The target is a bacterial ArsR family transcriptional regulator.

Target sequence: MSTDAAAEESTEALESTCGSDAPLTEKLPSEEVTARTVRLLKGFADGTRLRILCLLRGQEVCVHDLVEALEMSQSAVSHQLRVLRDARLVSHRREGRHVYYRLADDHVREMLDNAFTHGAETESQ

Starting minibinder sequence: GEELLEEAEEVMASIIERVEKPEDKEYFEKQFEKFLEYRETGELTDELREDLEDFVDDLFYNVFRLEGQIIAGYSSDEAFDILEEVSDLIQ

The two are predicted to dock like this:
Amino acid sequence: MSTDAAAEESTEALESTCGSDAPLTEKLPSEEVTARTVRLLKGFADGTRLRILCLLRGQEVCVHDLVEALEMSQSAVSHQLRVLRDARLVSHRREGRHVYYRLADDHVREMLDNAFTHGAETESQ
Amino acid sequence: GEELLEEAEEVMASIIERVEKPEDKEYFEKQFEKFLEYRETGELTDELREDLEDFVDDLFYNVFRLEGQIIAGYSSDEAFDILEEVSDLIQ
Repeated sequence: MSTDAAAEESTEALESTCGSDAPLTEKLPSEEVTARTVRLLKGFADGTRLRILCLLRGQEVCVHDLVEALEMSQSAVSHQLRVLRDARLVSHRREGRHVYYRLADDHVREMLDNAFTHGAETESQ
Repeated sequence: GEELLEEAEEVMASIIERVEKPEDKEYFEKQFEKFLEYRETGELTDELREDLEDFVDDLFYNVFRLEGQIIAGYSSDEAFDILEEVSDLIQ
């Protein structure tokens, strides 16, 4: 099989069996990317963690305010925050005497926004 | 040094004594045992360091909650400074 552009197109056409020049498997991400994506999605898949992520939308929030807003024990909040950090959905920093949490990046924010937009859609009958 | 860790131990014990919810108190007591292990051995594995960093971060919330109160003979400002120095030490 030739690797130049013209030869590759010719070989690709010969490999086609169902009207596509590219095998379906070329659309699959690597196993490593899949595993990281699963871990990330599992981080979202909890009512309490979704509430935390919403509180972090568009702002950094100190742990004190998170515990108060959630009306949960501090240990339960700390546990959830560690799960979110391990899933790379949030990051934290210390500034002076406060620990602040924020969404890890804009991709997490976009995923959160899209998920709730879709979830807020009522089923039409 | 060792003086810092002794001060930190006193601050931590005082904070834990004032934790109201039983599940939180149990959590802090388990983390405190890990700090005492560090004091005794001087050894800091990656896992222990991560646990102690989380423990100290959680203590910041409790010192904030206790603002204006005396903690093991320290002001809340002094207690923050002691815990902050421990955080820097463990990194």

All structures and binding effects described here are predicted by computer, not measured in a laboratory.

## Mutant 1: E23S and N62W

Q: What happens when the starting binder takes E23S in helix 2 and N62W in helix 3?

A: Predicted binding is greatly reduced. Originally, E23 rests against target S73 and N62 hydrogen-bonds to target Q74, but the mutant cannot be placed reliably on the target. Tryptophan may be too bulky for that polar spot, though neither mutation is tested alone. The starting sequence remains the working design.

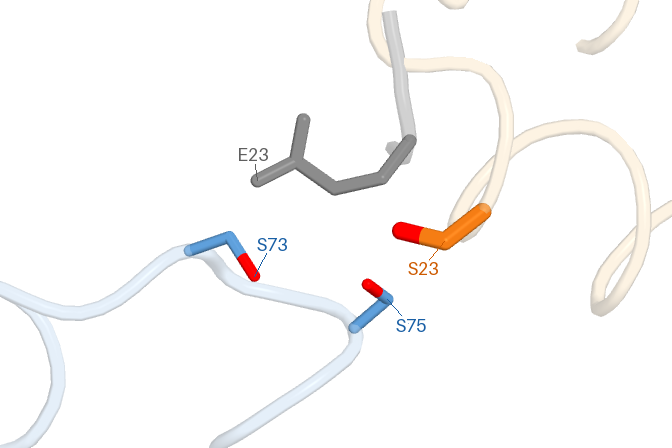
E23S beside target S73 and S75, with the old side chain in gray, the new one in orange and target residues in blue. In every panel, a dashed line is a polar contact in that particular model; the text counts only contacts that most of the models share.

## Mutant 2: F80W

Q: How does the binder respond to a larger aromatic ring in helix 4, F80W?

A: It ranks about level with the working design. Both rings lie against target R97, so the extra surface of tryptophan seems to add little. F80 stays.

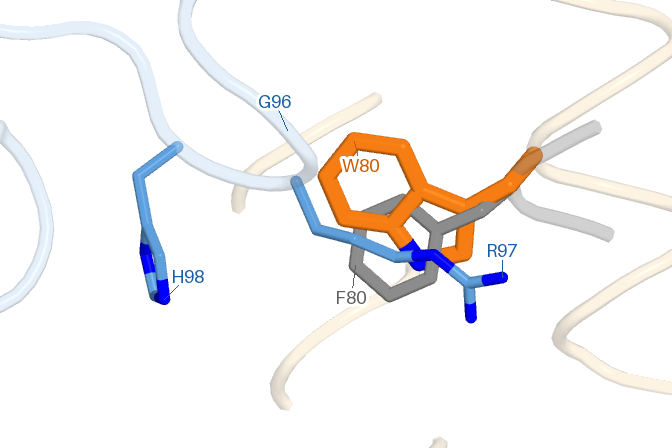
F80W with target G96, R97 and H98.

## Mutant 3: D24S and F60W

Q: What comes of pairing D24S in helix 2 with F60W in helix 3?

A: A large predicted loss, and neither is kept. In the working design, D24 hydrogen-bonds to the backbone of target Q74 and S75 and to the S75 side chain, while F60 leans on target R94. The mutant has no dependable bound model. Serine may be a poor substitute for the carboxylate, tryptophan may crowd its site, or both.

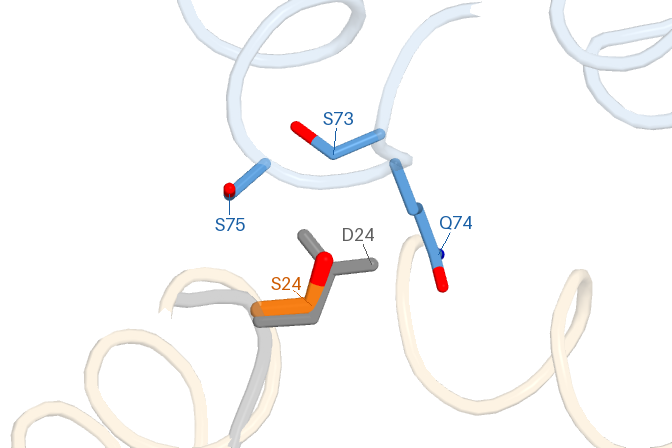
D24S overlaid on the earlier design's pose, with target S73, Q74 and S75.

## Mutant 4: D57Y

Q: What is the effect of D57Y, which trades an acid for an aromatic residue in helix 3?

A: Predicted binding is improved, and D57Y enters the working design. Aspartate touches only target V99, whereas tyrosine reaches H92, R94 and V99 on the target's strands. Its broad ring probably covers this surface better. The gain comes even though binder D24 and Y61 lose touch with target S73 and V67, respectively, and binder S87 loses its hydrogen bond to target R94.

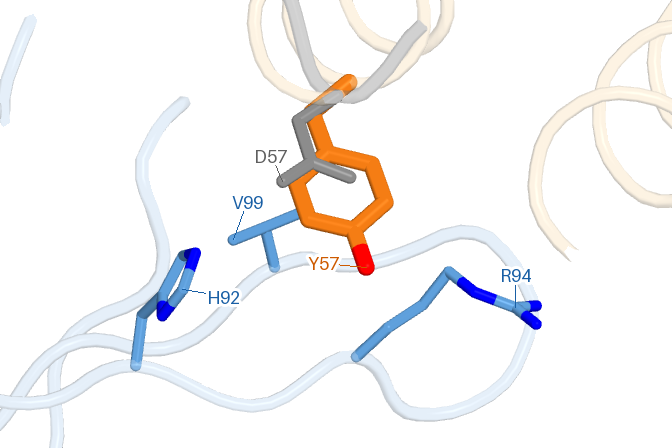
D57Y with target H92, R94 and V99.

## Mutant 5: Y61N

Q: How does Y61N, one turn further along helix 3, fare?

A: It ranks far lower than the working design. Tyrosine sits against target H64 and Q74, while asparagine meets only target V63. Binder F28 also parts from target Q74, and binder E50 loses a salt bridge to target R85. The small amide probably cannot fill the space the ring leaves, so Y61 is retained.

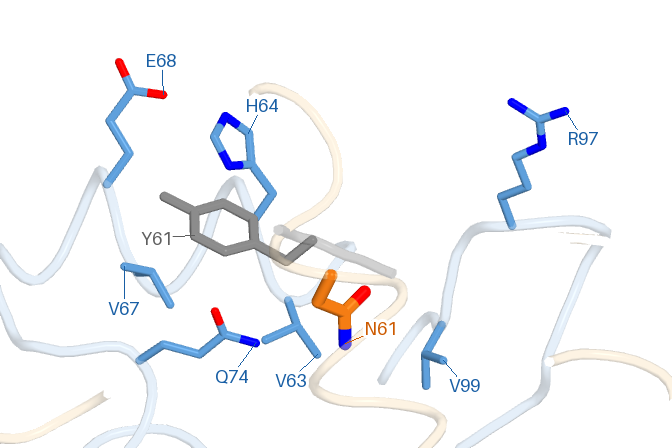
Y61N among target V63, H64, V67, E68, Q74, R97 and V99.

## Mutant 6: S87A

Q: Does removing a hydroxyl from helix 4 with S87A make a difference?

A: Yes, it gives a predicted gain and is carried forward. Serine only grazes target R94 in the working design, but alanine settles against it. With its hydrogen bond already gone, the hydroxyl may suit this spot less well than a plain methyl group, and alanine also favors helices. Elsewhere, binder F60 and Y61 gain contact with target V99 and V67, respectively, and binder D77 forms a backbone hydrogen bond with target R97, while binder F64 leaves target H64.

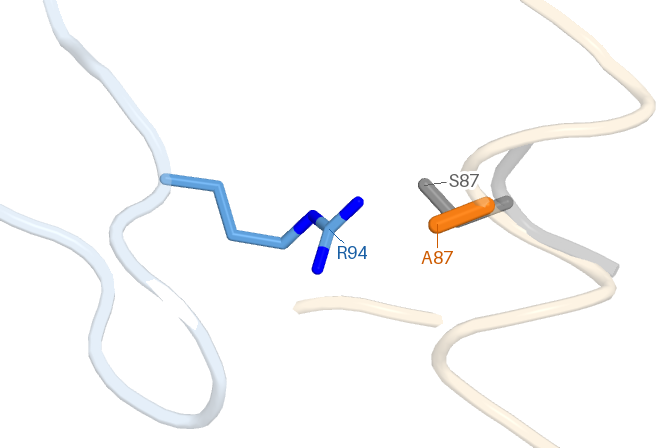
S87A next to target R94.

## Mutant 7: Y27R

Q: What if Y27R puts a positive charge on helix 2?

A: The mutant is a far poorer predicted binder and is set aside. Tyrosine lies against target S75, and with arginine no trustworthy arrangement of the complex emerges. Losing the ring may be the cause, as may bringing a positive charge toward an arginine-rich face of the target.

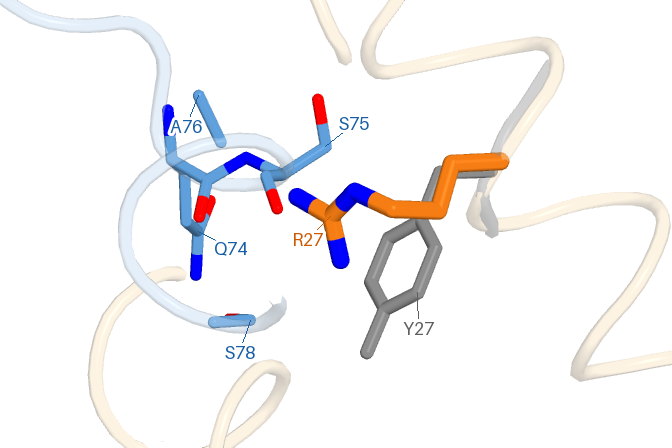
Y27R superimposed on the earlier design's pose, with target Q74, S75, A76 and S78.

## Mutant 8: N62Q and E85R

Q: How do N62Q in helix 3 and E85R in helix 4 perform together?

A: The pair ranks higher, and both join the working design. Glutamine preserves the hydrogen bond to target Q74 with a longer side chain, while binder position 85 has no lasting target contact before or after. Binder K21 now touches target S73, and binder Y27 hydrogen-bonds to target S78, but hydrogen bonds to target S73, E68 and R97 disappear. These mixed changes give no clear explanation, and neither mutation can be credited alone.

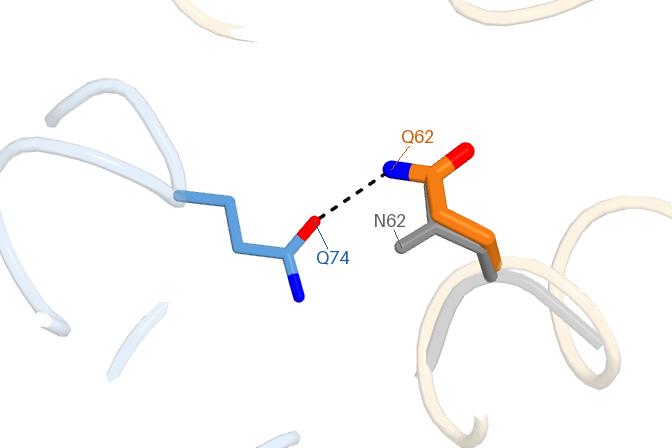
N62Q with target Q74.

## Mutant 9: D88W

Q: What does D88W do near the end of helix 4?

A: It reduces predicted binding, so D88 stays. Aspartate forms a salt bridge with target R94, whereas tryptophan finds no stable partner. Also lost are the binder's Y27 hydrogen bond to target S78, D81 salt bridge to target R97 and E84 contact with target G96. Charge appears more useful here than bulk.

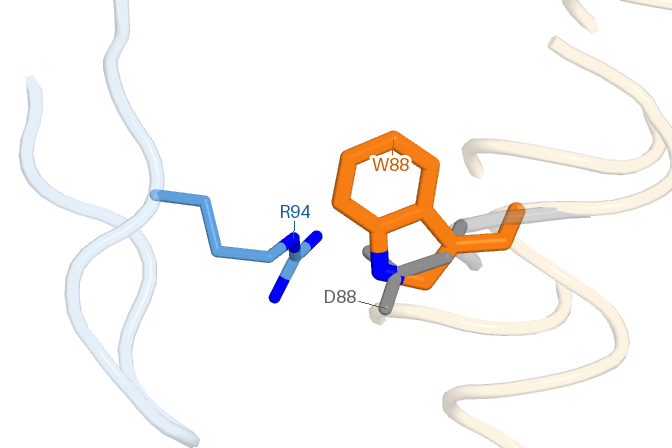
D88W beside target R94.

## Mutant 10: D58N

Q: Does it matter if D58N neutralizes an acid in helix 3?

A: Predicted binding is essentially unchanged. Asparagine keeps the backbone hydrogen bond with target Q74 and the hydrogen bond to target S78, and engages Q74 further. Meanwhile, binder Y27 loses its hydrogen bond to target S78, and binder D81 its salt bridge to target R97. Position 58 seems to depend on hydrogen bonding more than charge. The working design keeps D58.

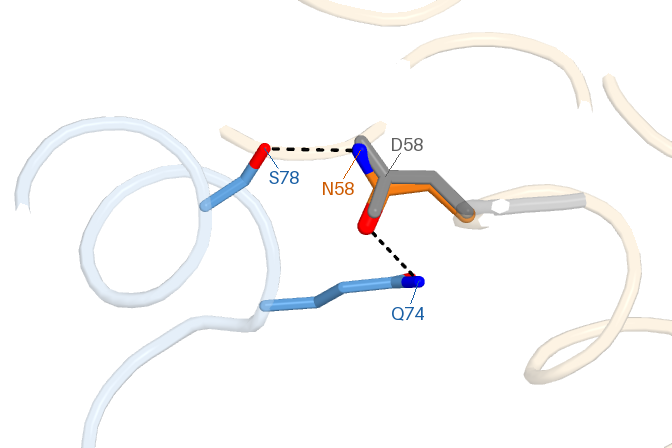
D58N with target Q74 and S78.

## Mutant 11: D24H

Q: Where does D24H, made alone in helix 2, rank?

A: Far lower than the working design, which retains D24. Aspartate hydrogen-bonds to target Q74 and S75, while the histidine mutant has no convincing docked position. A small carboxylate is well suited to accepting hydrogen bonds from backbone amides at the start of a helix. A larger, mostly neutral ring probably cannot do that job, a reading that also fits the earlier mutant containing D24S.

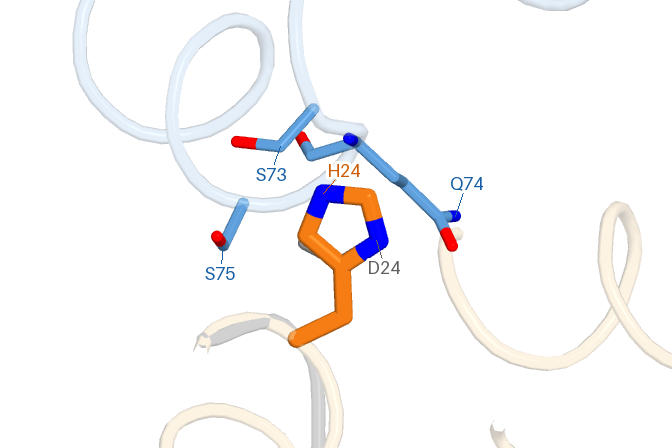
D24H laid over the earlier design's pose, with target S73, Q74 and S75.

## Mutant 12: E67K

Q: What follows from reversing a charge in a binder loop with E67K?

A: There is no appreciable predicted gain or loss. Neither side chain holds on to the target, which probably explains the tolerance. A hydrogen bond appears between binder E23 and target S73, but the mutation is not adopted.

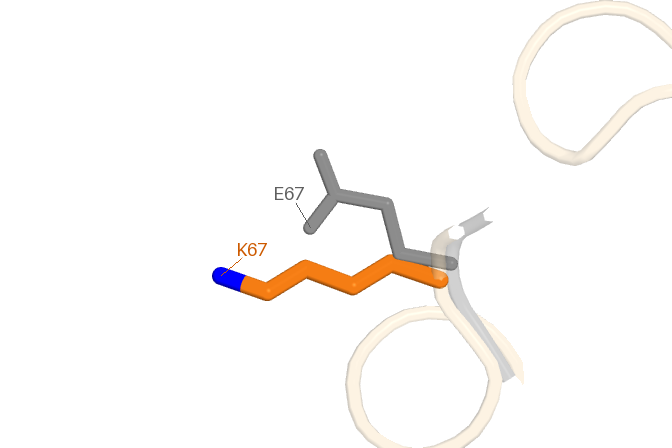
E67K, with no target residue near enough to draw.

## Mutant 13: D54P and F80W

Q: How does the design fare with D54P in helix 3 plus F80W in helix 4?

A: It becomes a much poorer predicted binder, and the pair is dropped. In the working design, D54 forms salt bridges with target R82 and R85, and F80 rests on target R97. The mutant's placement is too uncertain to assign contacts. Because F80W alone is neutral in the starting design, D54P is the likelier cause: proline removes the charge and tends to disrupt a helix.

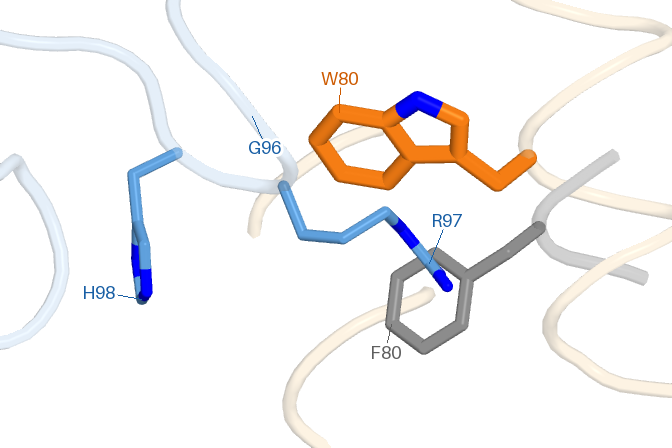
F80W near target G96, R97 and H98.

## Mutant 14: I70P

Q: And what about a proline in a binder loop, I70P?

A: The ranking hardly moves, and I70 is kept. Neither residue makes a persistent target contact, and loops often accommodate proline more easily than helices do. Binder Y61 gains a hydrogen bond to target E68, while binder D81 loses its salt bridge to target R97.

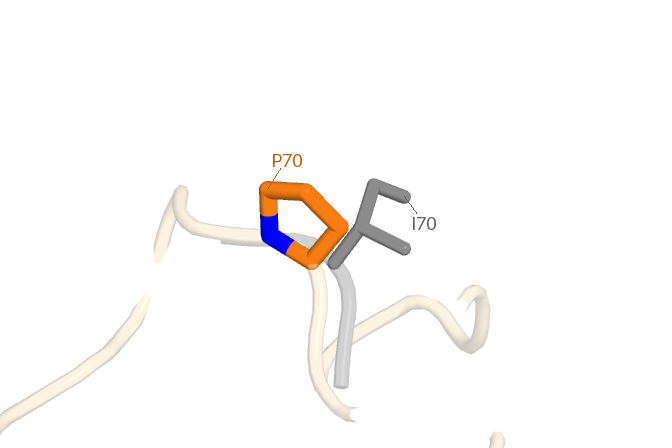
I70P, with no target residue within drawing range.

## Mutant 15: F60Q

Q: What results when F60Q replaces a ring in helix 3 with an amide?

A: A large predicted loss, so F60 remains. Phenylalanine nestles against target R94, R97 and V99, whereas glutamine keeps no consistent contact. Binder Y57 also loses touch with target H92, among other shifts, and a new salt bridge from binder E84 to target R94 does not make up the difference. The ring likely supplies a nonpolar face for the valine and the arginine stems.

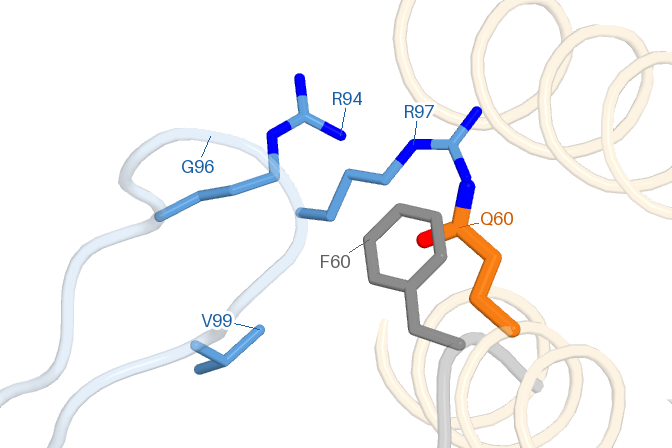
F60Q with target R94, G96, R97 and V99.

## Mutant 16: E26A and T45S

Q: Do E26A in helix 2 and T45S in a binder loop alter the prediction?

A: Predicted binding stays about the same, and neither is carried forward. Both positions lack steady contact with the target before and after, which may be why. As with I70P, binder Y61 picks up a hydrogen bond to target E68, and binder D81 gives up its salt bridge to target R97.

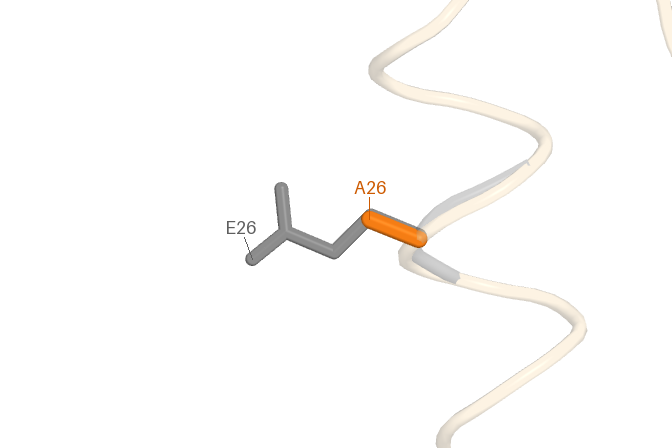
E26A, with no target residue close enough to show.

## Mutant 17: R65K

Q: What does exchanging one basic residue for another, R65K, do in helix 3?

A: The mutant ranks on a par with the working design, so R65 stays. Neither arginine nor lysine engages the target steadily. Binder F64 slips away from target R97 and H98, and binder E23 gains a hydrogen bond to target S73, with no clear net effect.

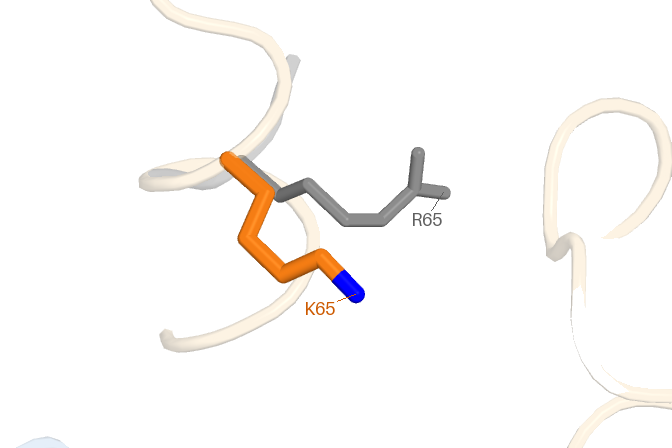
R65K, with no target residue near enough to appear.

## The final design

The best design overall is mutant 8, which carries D57Y, N62Q, E85R and S87A. It ranks far higher than the starting binder, and its interface is predicted with confidence.

Final sequence: GEELLEEAEEVMASIIERVEKPEDKEYFEKQFEKFLEYRETGELTDELREDLEDFVYDLFYQVFRLEGQIIAGYSSDEAFDILERVADLIQ

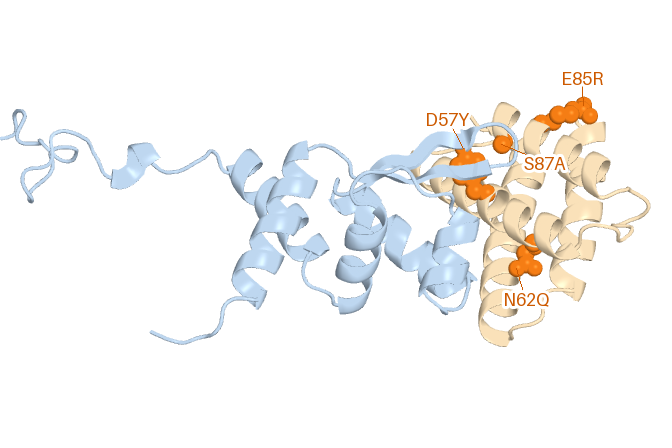
The whole final complex, with the target in pale blue, the binder in pale orange and side chains that differ from the start as orange spheres.

## What this target wants from a binder

The predictions favor acidic side chains facing the target's arginines. Binder E50, D51 and D54 meet the patch formed by target R82 and R85, binder D77, D81 and E84 pair with target R97, and binder D88 pairs with target R94.

They also favor aromatic rings along helix 3. Binder Y57 and F60 together cover target H92, R94, R97 and V99, and binder Y61 lies against target H64, V67 and Q74. In helix 4, alanine is preferred to serine at position 87, beside target R94.

Around target Q74, S75 and S78, the models favor hydrogen-bonding groups on the binder: aspartate at 24, tyrosine at 27, aspartate or asparagine at 58, and an amide at 62, where glutamine is tested only alongside E85R.

The predictions argue against swapping the binder's rings at 60 and 61 for amides, placing arginine at 27, or trading the acids at 24 and 88 for bulky rings. Proline at 54 is probably also best avoided. The mutations tried at binder positions 26, 45, 65, 67 and 70, which have no steady hold on the target, are tolerated but bring no predicted gain.